# Tuning a nanobody against a Blastopirellula protein

The target is a carboxypeptidase regulatory-like domain-containing protein from Blastopirellula, possibly just one domain of it, and the binder is a 117-residue nanobody. All structures and binding effects here are computed, with a model scoring each interface, and none is measured.

Target sequence: MLLCAAVIVGLGAGCAGRNSNYPELAEVTGAVTVNGKPVENVSIMFDPESGGHASHGLTDAAGKFRLKYTGSTHGAELGPHKVTFIYGDADGPADVLPRKYADQTSSMNAEVTQEGPNEFTFDLKGK

Starting nanobody: DVQLVESGGGVVQPGGSLRLSCVASGYKGIFPYVGWYRQAPGKEREKVAHINLFGNTKYADSAKGRFTISRDESKNTVYLQMNSLRPEDTAAYYCRAITWRGFKDYWGQGTLVTVSS

Modelled complex:
Amino acid sequence: MLLCAAVIVGLGAGCAGRNSNYPELAEVTGAVTVNGKPVENVSIMFDPESGGHASHGLTDAAGKFRLKYTGSTHGAELGPHKVTFIYGDADGPADVLPRKYADQTSSMNAEVTQEGPNEFTFDLKGK
Amino acid sequence: DVQLVESGGGVVQPGGSLRLSCVASGYKGIFPYVGWYRQAPGKEREKVAHINLFGNTKYADSAKGRFTISRDESKNTVYLQMNSLRPEDTAAYYCRAITWRGFKDYWGQGTLVTVSS
Repeated sequence: MLLCAAVIVGLGAGCAGRNSNYPELAEVTGAVTVNGKPVENVSIMFDPESGGHASHGLTDAAGKFRLKYTGSTHGAELGPHKVTFIYGDADGPADVLPRKYADQTSSMNAEVTQEGPNEFTFDLKGK
Repeated sequence: DVQLVESGGGVVQPGGSLRLSCVASGYKGIFPYVGWYRQAPGKEREKVAHINLFGNTKYADSAKGRFTISRDESKNTVYLQMNSLRPEDTAAYYCRAITWRGFKDYWGQGTLVTVSS
């Protein structure tokens, strides 16, 4: 149950314990820009290449996101992920993201590590 | 394969309440979109409400203030609580989910709601 190292001292963020029903997770944050400009309301999926459960984020007004795994649990599984993007609630306007990302003919990759930091910036270039 | 199964429909008097459930199976993760739609005889299917993967909700004008969409992720279930029901709410109610991979639409088989005295 207890997976935390004693590295969390005094200032300490710590893992209080882990729910044994989840694989090991790490916190993931980042930012999304479209042609260099921050974009709010972009949903991001980190889809683990292992075939596990995806994690999702939603960009705020500054284009920043934090991944949610399930329920109130944040983070993503460790390892390589395919990263894809949706604007809005999936049935909203479809032309905010460059077309190759909007239609998922292009994707990005990210490696989530236990050591971190897992902070990713994705710049979606194109029309 | 993704499957959506609705339940909770039935016959109720005006002013009554029903709670619809949509249980999803065959999908790893959280759907970016789950919505409730309805279709009365001879009418086009119309959206009632939806909930996104972060819990944000939107409602049709006809549903605002009377209906509440919610999600229980531990049961892979989305609910539609329908209060203050009116005869014009009589319809088949359908759950719709959009998967992330490939933007595929999935629809349940529907559950019938009849509001009559």

Numbering is sequential along each chain, without antibody-specific conventions.

In the starting model, W100 of CDR3 lies across the target's strands, touching S43, I44, M45, H56, F85 and I86. Nearby, the binder's F103 rests on target I86 and Q104, and its R101 pairs with target D47. L53 and F54 of CDR2 cover the target's H56–L58 stretch. An acidic target loop, D89–A90–D91, meets binder Y33, H50, N52, K58 and I98.

Each round modifies the parent, meaning the best design up to that point.

## Round 1: Y33R/K58A/F103S

With Y33R/K58A/F103S, the modelled interface deteriorates sharply, and the starting design remains the parent. No reliable pose emerges, so only the old contacts can guide us. The substitutions remove the tyrosine that hydrogen-bonds to target D91, the lysine paired with D89 and the ring against I86. Any of these losses could matter.

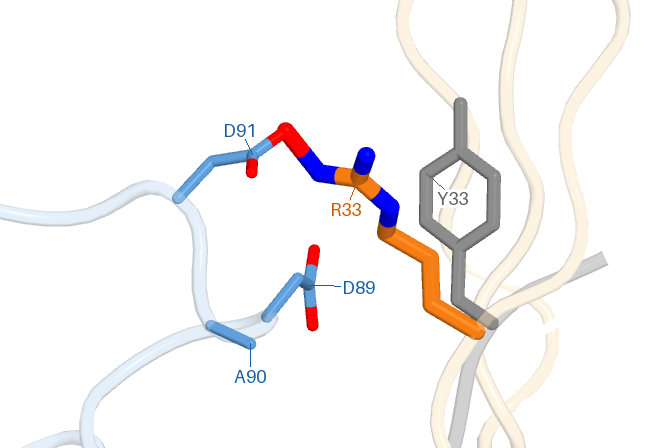
Y33R beside target D89, A90 and D91, with the old side chain gray, the new one orange and target residues blue. Dashes in these pictures mark polar contacts in a single prediction; the text follows the consensus of the predictions, so the two can differ.

## Round 2: I30V/N52R

I30V/N52R scores about level with the parent and is not kept. Position 30 in CDR1 has no stable contact either way. In CDR2, R52 trades the asparagine's hydrogen bond to target D89 for bonds to N41 and the G88 backbone. The pose shifts, bringing framework Y37 and K47 onto target D91 while binder H50 loses its bond to D89. Gains and losses seem to cancel.

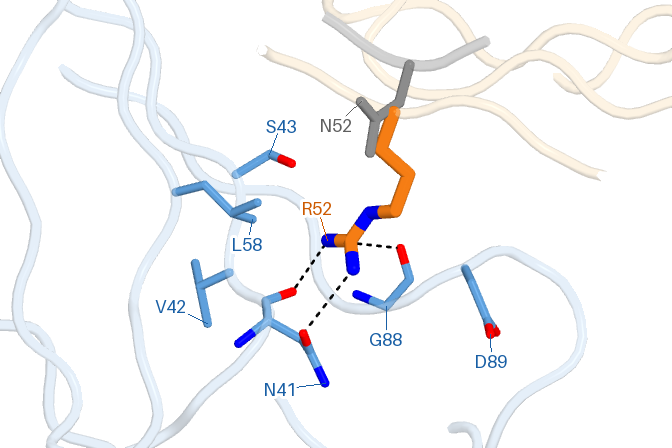
N52R with target N41, S43, G88 and D89.

## Round 3: L53V/F54L

L53V/F54L is predicted to bind much better and becomes the parent. In a shifted pose, V53 touches target S43 and L58 as well as H56. L54 gives up H56, keeps G57 and L58, and reaches K68. Binder I30 now meets target H56, and Y37 hydrogen-bonds to D91, although H50 leaves D89. The smaller hydrophobic pair probably lets CDR2 settle more snugly against the strands.

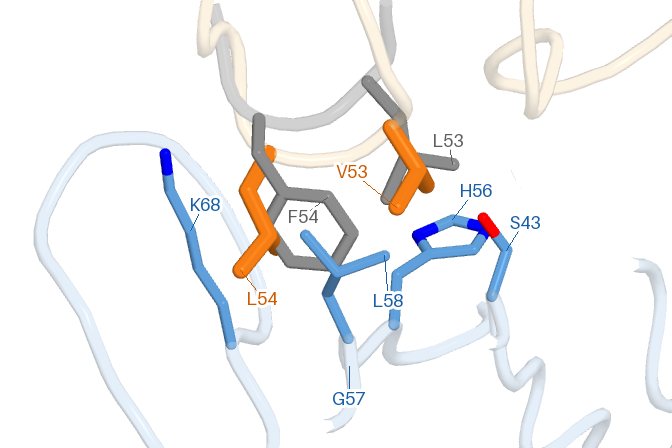
L53V and F54L against target S43, H56, G57, L58 and K68.

## Round 4: N56L/R96N/I98Y

N56L/R96N/I98Y is far inferior by the score and is dropped. The model cannot place it with confidence. In the parent, N56 of CDR2 only grazes target L58, while R96 and I98 of CDR3 both touch A90, and R96 forms a salt bridge with D91. Losing that charge pair is a plausible cause, as is crowding by the tyrosine.

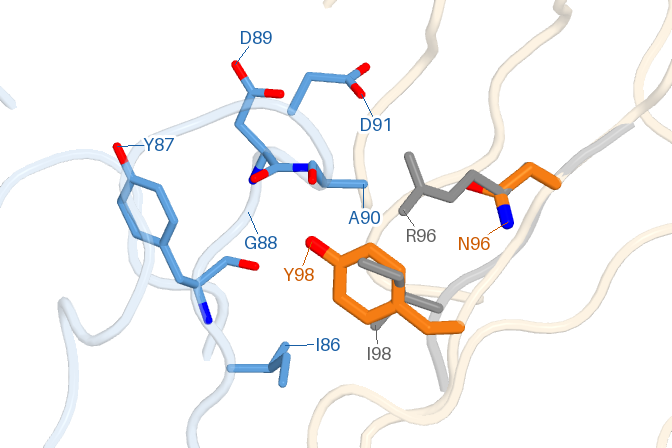
R96N and I98Y, overlaid on the parent's pose, near target I86–D91.

## Round 5: R96K/W100Y

The modelled interface deteriorates badly with R96K/W100Y, so the parent stays. K96 retains the positive charge, yet loses the bridge to target D91 and hardly reaches A90. Y100 covers most of the tryptophan's patch and adds a hydrogen bond to target H56. Binder Y33 also loses its bond to D91. Lysine may lack the reach and geometry this loop needs, though the tyrosine could share the blame.

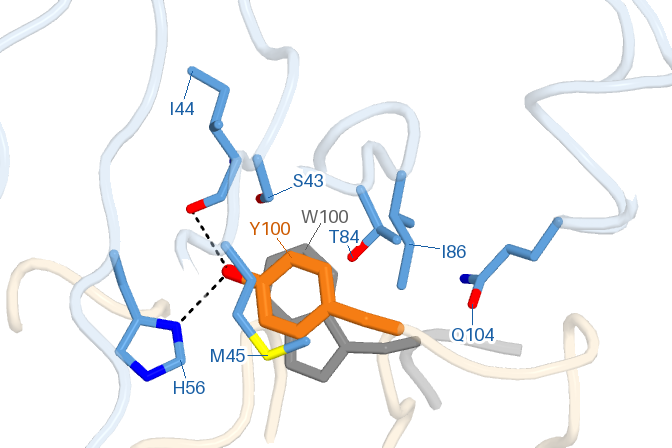
W100Y over target S43, I44, M45, H56 and I86.

## Round 6: I30G/Y33L

I30G/Y33L, both in CDR1, is predicted to bind much worse and is discarded. Glycine has no side chain to replace the isoleucine's packing on target H56. L33 still touches target D89 but, lacking a hydroxyl, cannot hydrogen-bond to D91. The pose moves, and binder P32 and Y37 lose target I86 and D91 respectively. Both the strands and the acidic loop appear less well held.

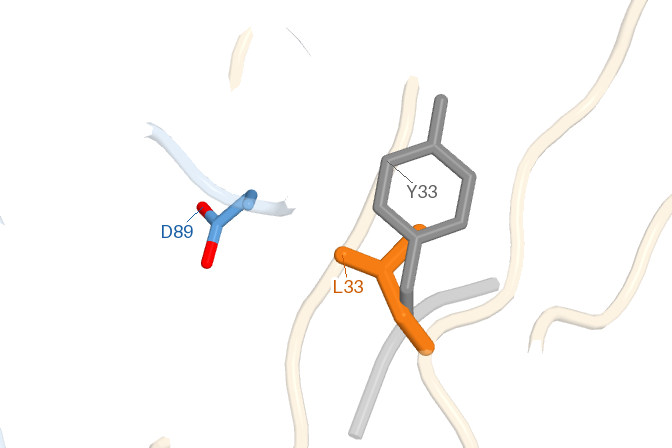
Y33L by target D89, with the old binder overlaid on the new pose.

## Round 7: L54P/I98S

By the score, L54P/I98S is greatly inferior, leaving the parent in place. The nanobody docks differently, with P54 on target N41 and L58, away from G57 and K68. S98 has no lasting contact where isoleucine touched target A90. Proline may distort CDR2, and serine offers little nonpolar surface to an alanine.

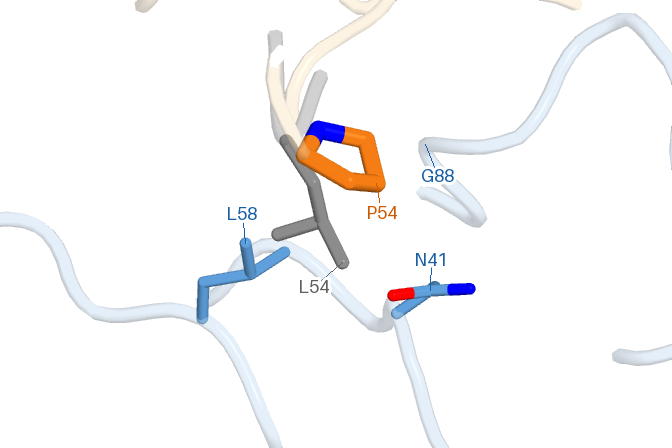
L54P near target N41, L58 and G88, with the old binder overlaid on the new pose.

## Round 8: G29N/I98L/W100F

The modelled interface improves with G29N/I98L/W100F, which becomes the parent. N29 gives CDR1 a contact with target M45 that glycine lacked, and L98 preserves the packing on A90. F100 still covers target S43, I44, M45, H56 and I86, though the T84 contact and the backbone bond to Q104 go. A smaller ring seems sufficient for this largely nonpolar patch, but the gain cannot be assigned to one substitution.

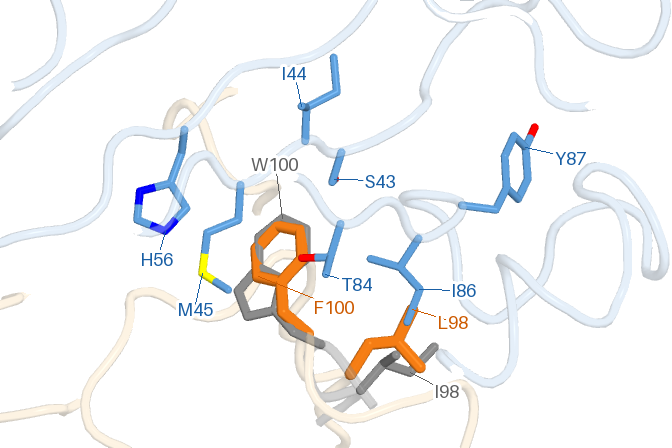
W100F and I98L with target S43, I44, M45, H56 and I86.

## Round 9: Y33Q/R96K

Y33Q/R96K is predicted to bind worse and is not adopted. Q33 hydrogen-bonds to the target backbone at G88 and A90, but gives up the tyrosine's packing on D89 and its bond to D91. As in round 5, K96 makes no salt bridge with D91. Backbone bonds apparently do not make up for releasing this carboxylate.

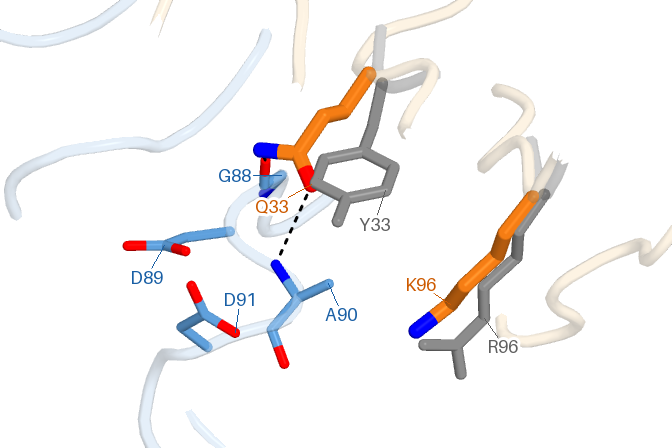
Y33Q and R96K along target G88, D89, A90 and D91.

## Round 10: R96E/F100W

With R96E/F100W, the modelled interface deteriorates steeply, and the parent stands. W100 covers the same patch as phenylalanine and restores the backbone bond to target Q104. E96 loses contact with the target, and binder Y33 and Y37 both lose their bonds to D91. Since tryptophan served in earlier parents, the likelier cause is a negative charge facing an acidic loop.

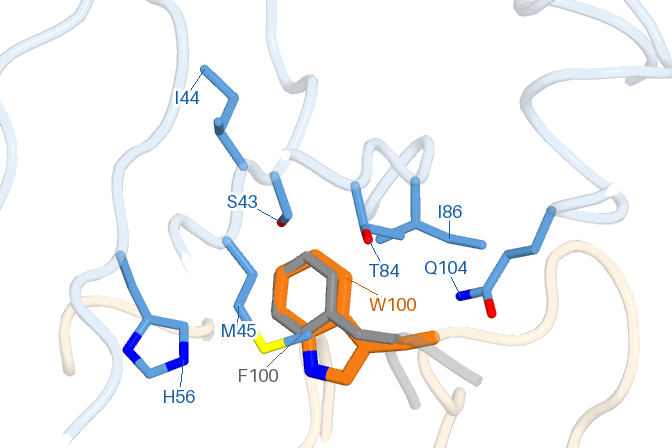
F100W over target S43, I44, M45, H56, I86 and Q104.

## Round 11: V53I/L54F/G102D

V53I/L54F/G102D is far inferior by the score and goes no further. I53 keeps only target H56, losing S43 and L58, while F54 adds H56 and K68. In CDR3, D102 loses the glycine's light touches, including one with the similarly charged target D103. Binder N29 and I30 also lift off the strands. This looks like round 3 in reverse, with extra bulk spoiling the fit, although the aspartate may contribute.

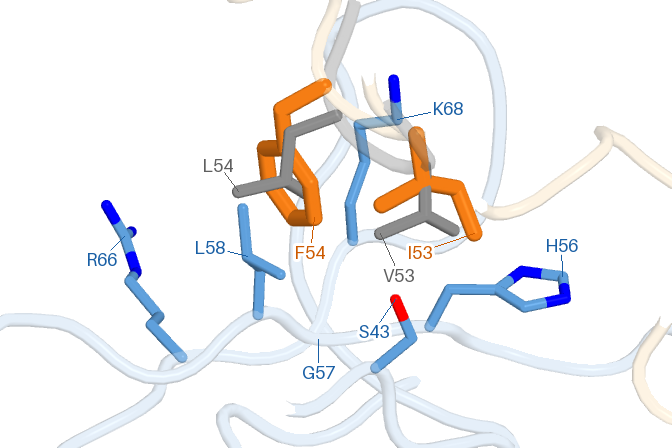
V53I and L54F against target S43, H56, G57, L58 and K68.

## Round 12: Y33P/F103S

Predicted binding is worse for Y33P/F103S, so the parent is retained. P33 abandons the target's G88–D91 loop and merely brushes S43 and I86. CDR1 rearranges, with N29 moving to target H53 and A54, I30 moving to M45, and P32 leaving I86. S103 still touches target D103 but loses the backbone bond to A102. The wider disruption points toward the proline.

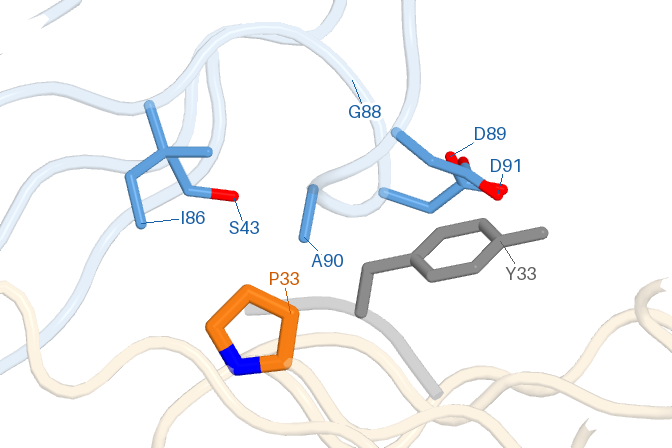
Y33P with target S43, I86 and the G88–D91 loop.

## Round 13: P32S/L54N

The modelled interface deteriorates with P32S/L54N, which is set aside. S32 scarcely reaches target I86, where proline packed, and N54 keeps L58 but loses G57. As the pose shifts, binder K28 gains bonds to target G51 and H53, while Y33 loses D89 and D91. Polar side chains seem a poor exchange at positions facing isoleucine and leucine.

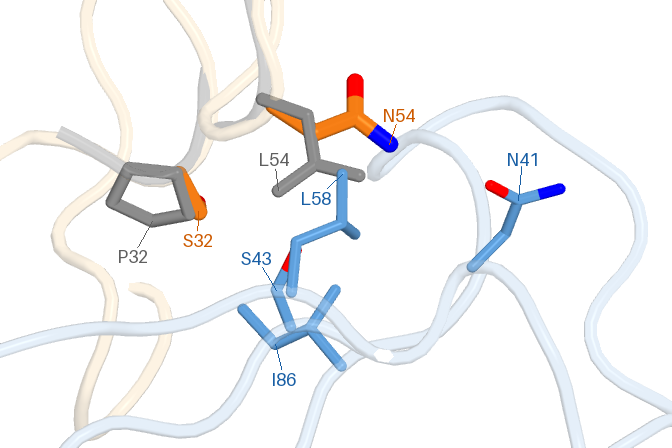
P32S and L54N near target S43, L58 and I86, with the old binder overlaid on the new pose.

## Round 14: G55D/F103S

G55D/F103S is superior by the score and becomes the parent. D55 in CDR2 only grazes target K68, so any benefit may come from loose charge attraction. S103 keeps the backbone bond to target A102 and swaps ring packing for a hydrogen bond to D103, a natural partner for a hydroxyl. Binder L54 loses target G57. F103S is evidently tolerated here, which suggests that its companions caused the trouble in rounds 1 and 12.

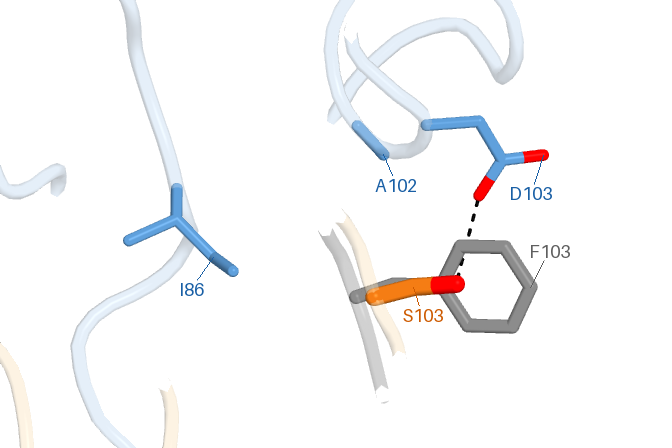
F103S beside target I86, A102 and D103.

## Round 15: P32E/D55G

P32E/D55G is predicted to bind far worse, and the parent holds. E32 still touches target I86, while G55 loses the faint K68 contact. Binder N29, I30 and V53 lose target M45, H56 and S43 respectively. Glycine at 55 served in earlier parents, so suspicion falls mainly on the glutamate, which puts a charge against a hydrophobic residue and removes proline's constraint on CDR1.

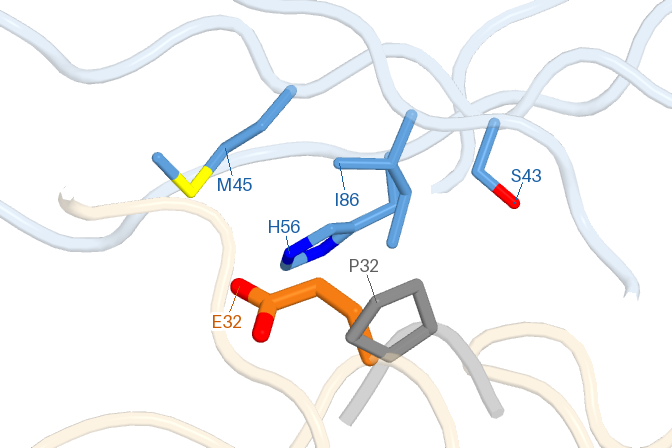
P32E near target S43, M45, H56 and I86.

## Round 16: Y33P/L54V

With Y33P/L54V, the modelled interface deteriorates heavily, and the variant is dropped. V54 keeps target L58 and adds G57, but P33 loses the tyrosine's packing on D89 and A90. CDR1 rearranges as in round 12, with N29, I30 and P32 leaving their partners. The repeated pattern implicates Y33P, without clearing the valine.

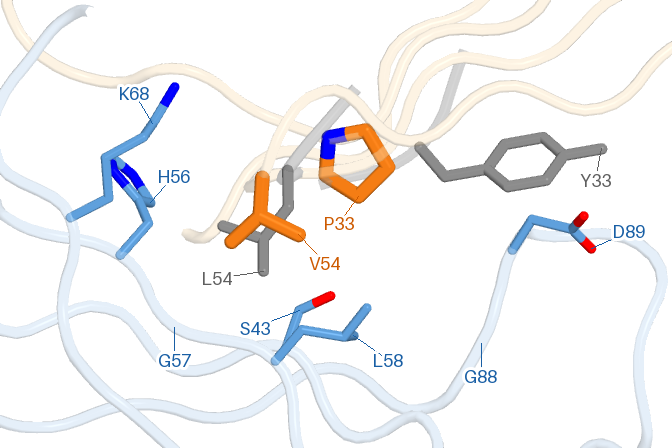
Y33P and L54V with target S43, G57, L58, G88 and D89.

## The resulting design

The best design comes from round 14 and carries G29N/L53V/F54L/G55D/I98L/W100F/F103S. Its interface is modelled with confidence, and it is predicted to bind much better than the start.

Final nanobody: DVQLVESGGGVVQPGGSLRLSCVASGYKNIFPYVGWYRQAPGKEREKVAHINVLDNTKYADSAKGRFTISRDESKNTVYLQMNSLRPEDTAAYYCRALTFRGSKDYWGQGTLVTVSS

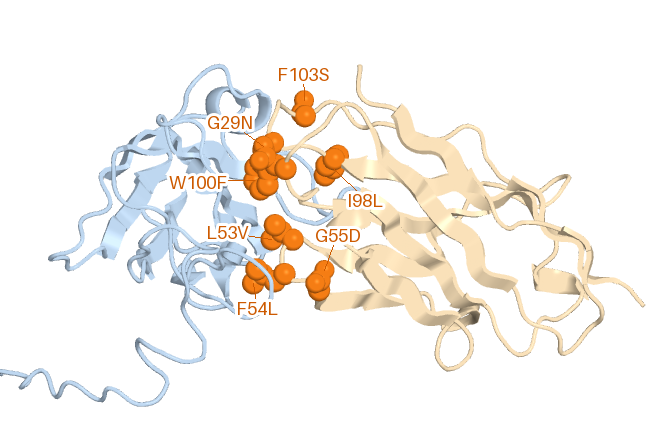
The whole final complex, with the target pale blue, the binder pale orange and side chains that differ from the start as orange spheres.

## What this target wants from a binder

On the target's strands, the predictions favor an aromatic ring at binder position 100, with phenylalanine spanning S43, I44, M45, H56 and I86 in the best design. Around it, binder N29 meets target M45, I30 meets H56 and P32 meets I86. Modest aliphatic side chains, V53 and L54, suit the surface around target H56 and L58.

At the acidic loop, the predictions favor positive charge and tyrosines. Binder R96 pairs with target D91, framework K47 pairs with D89 and D91, and Y37 hydrogen-bonds to D91. Binder Y33 and L98 pack around target A90. At the edges, serine at 103 suits target D103, and aspartate at 55 may complement target K68.

The predictions argue against replacing Y33 or R96, even with lysine at 96, and against acidic residues at 32 or 96. They also disfavor extra bulk at 53 and 54, proline or asparagine at 54, and stripping the hydrophobic side chains from 30 or 98. Because substitutions always came in groups, these preferences for single positions remain inferences.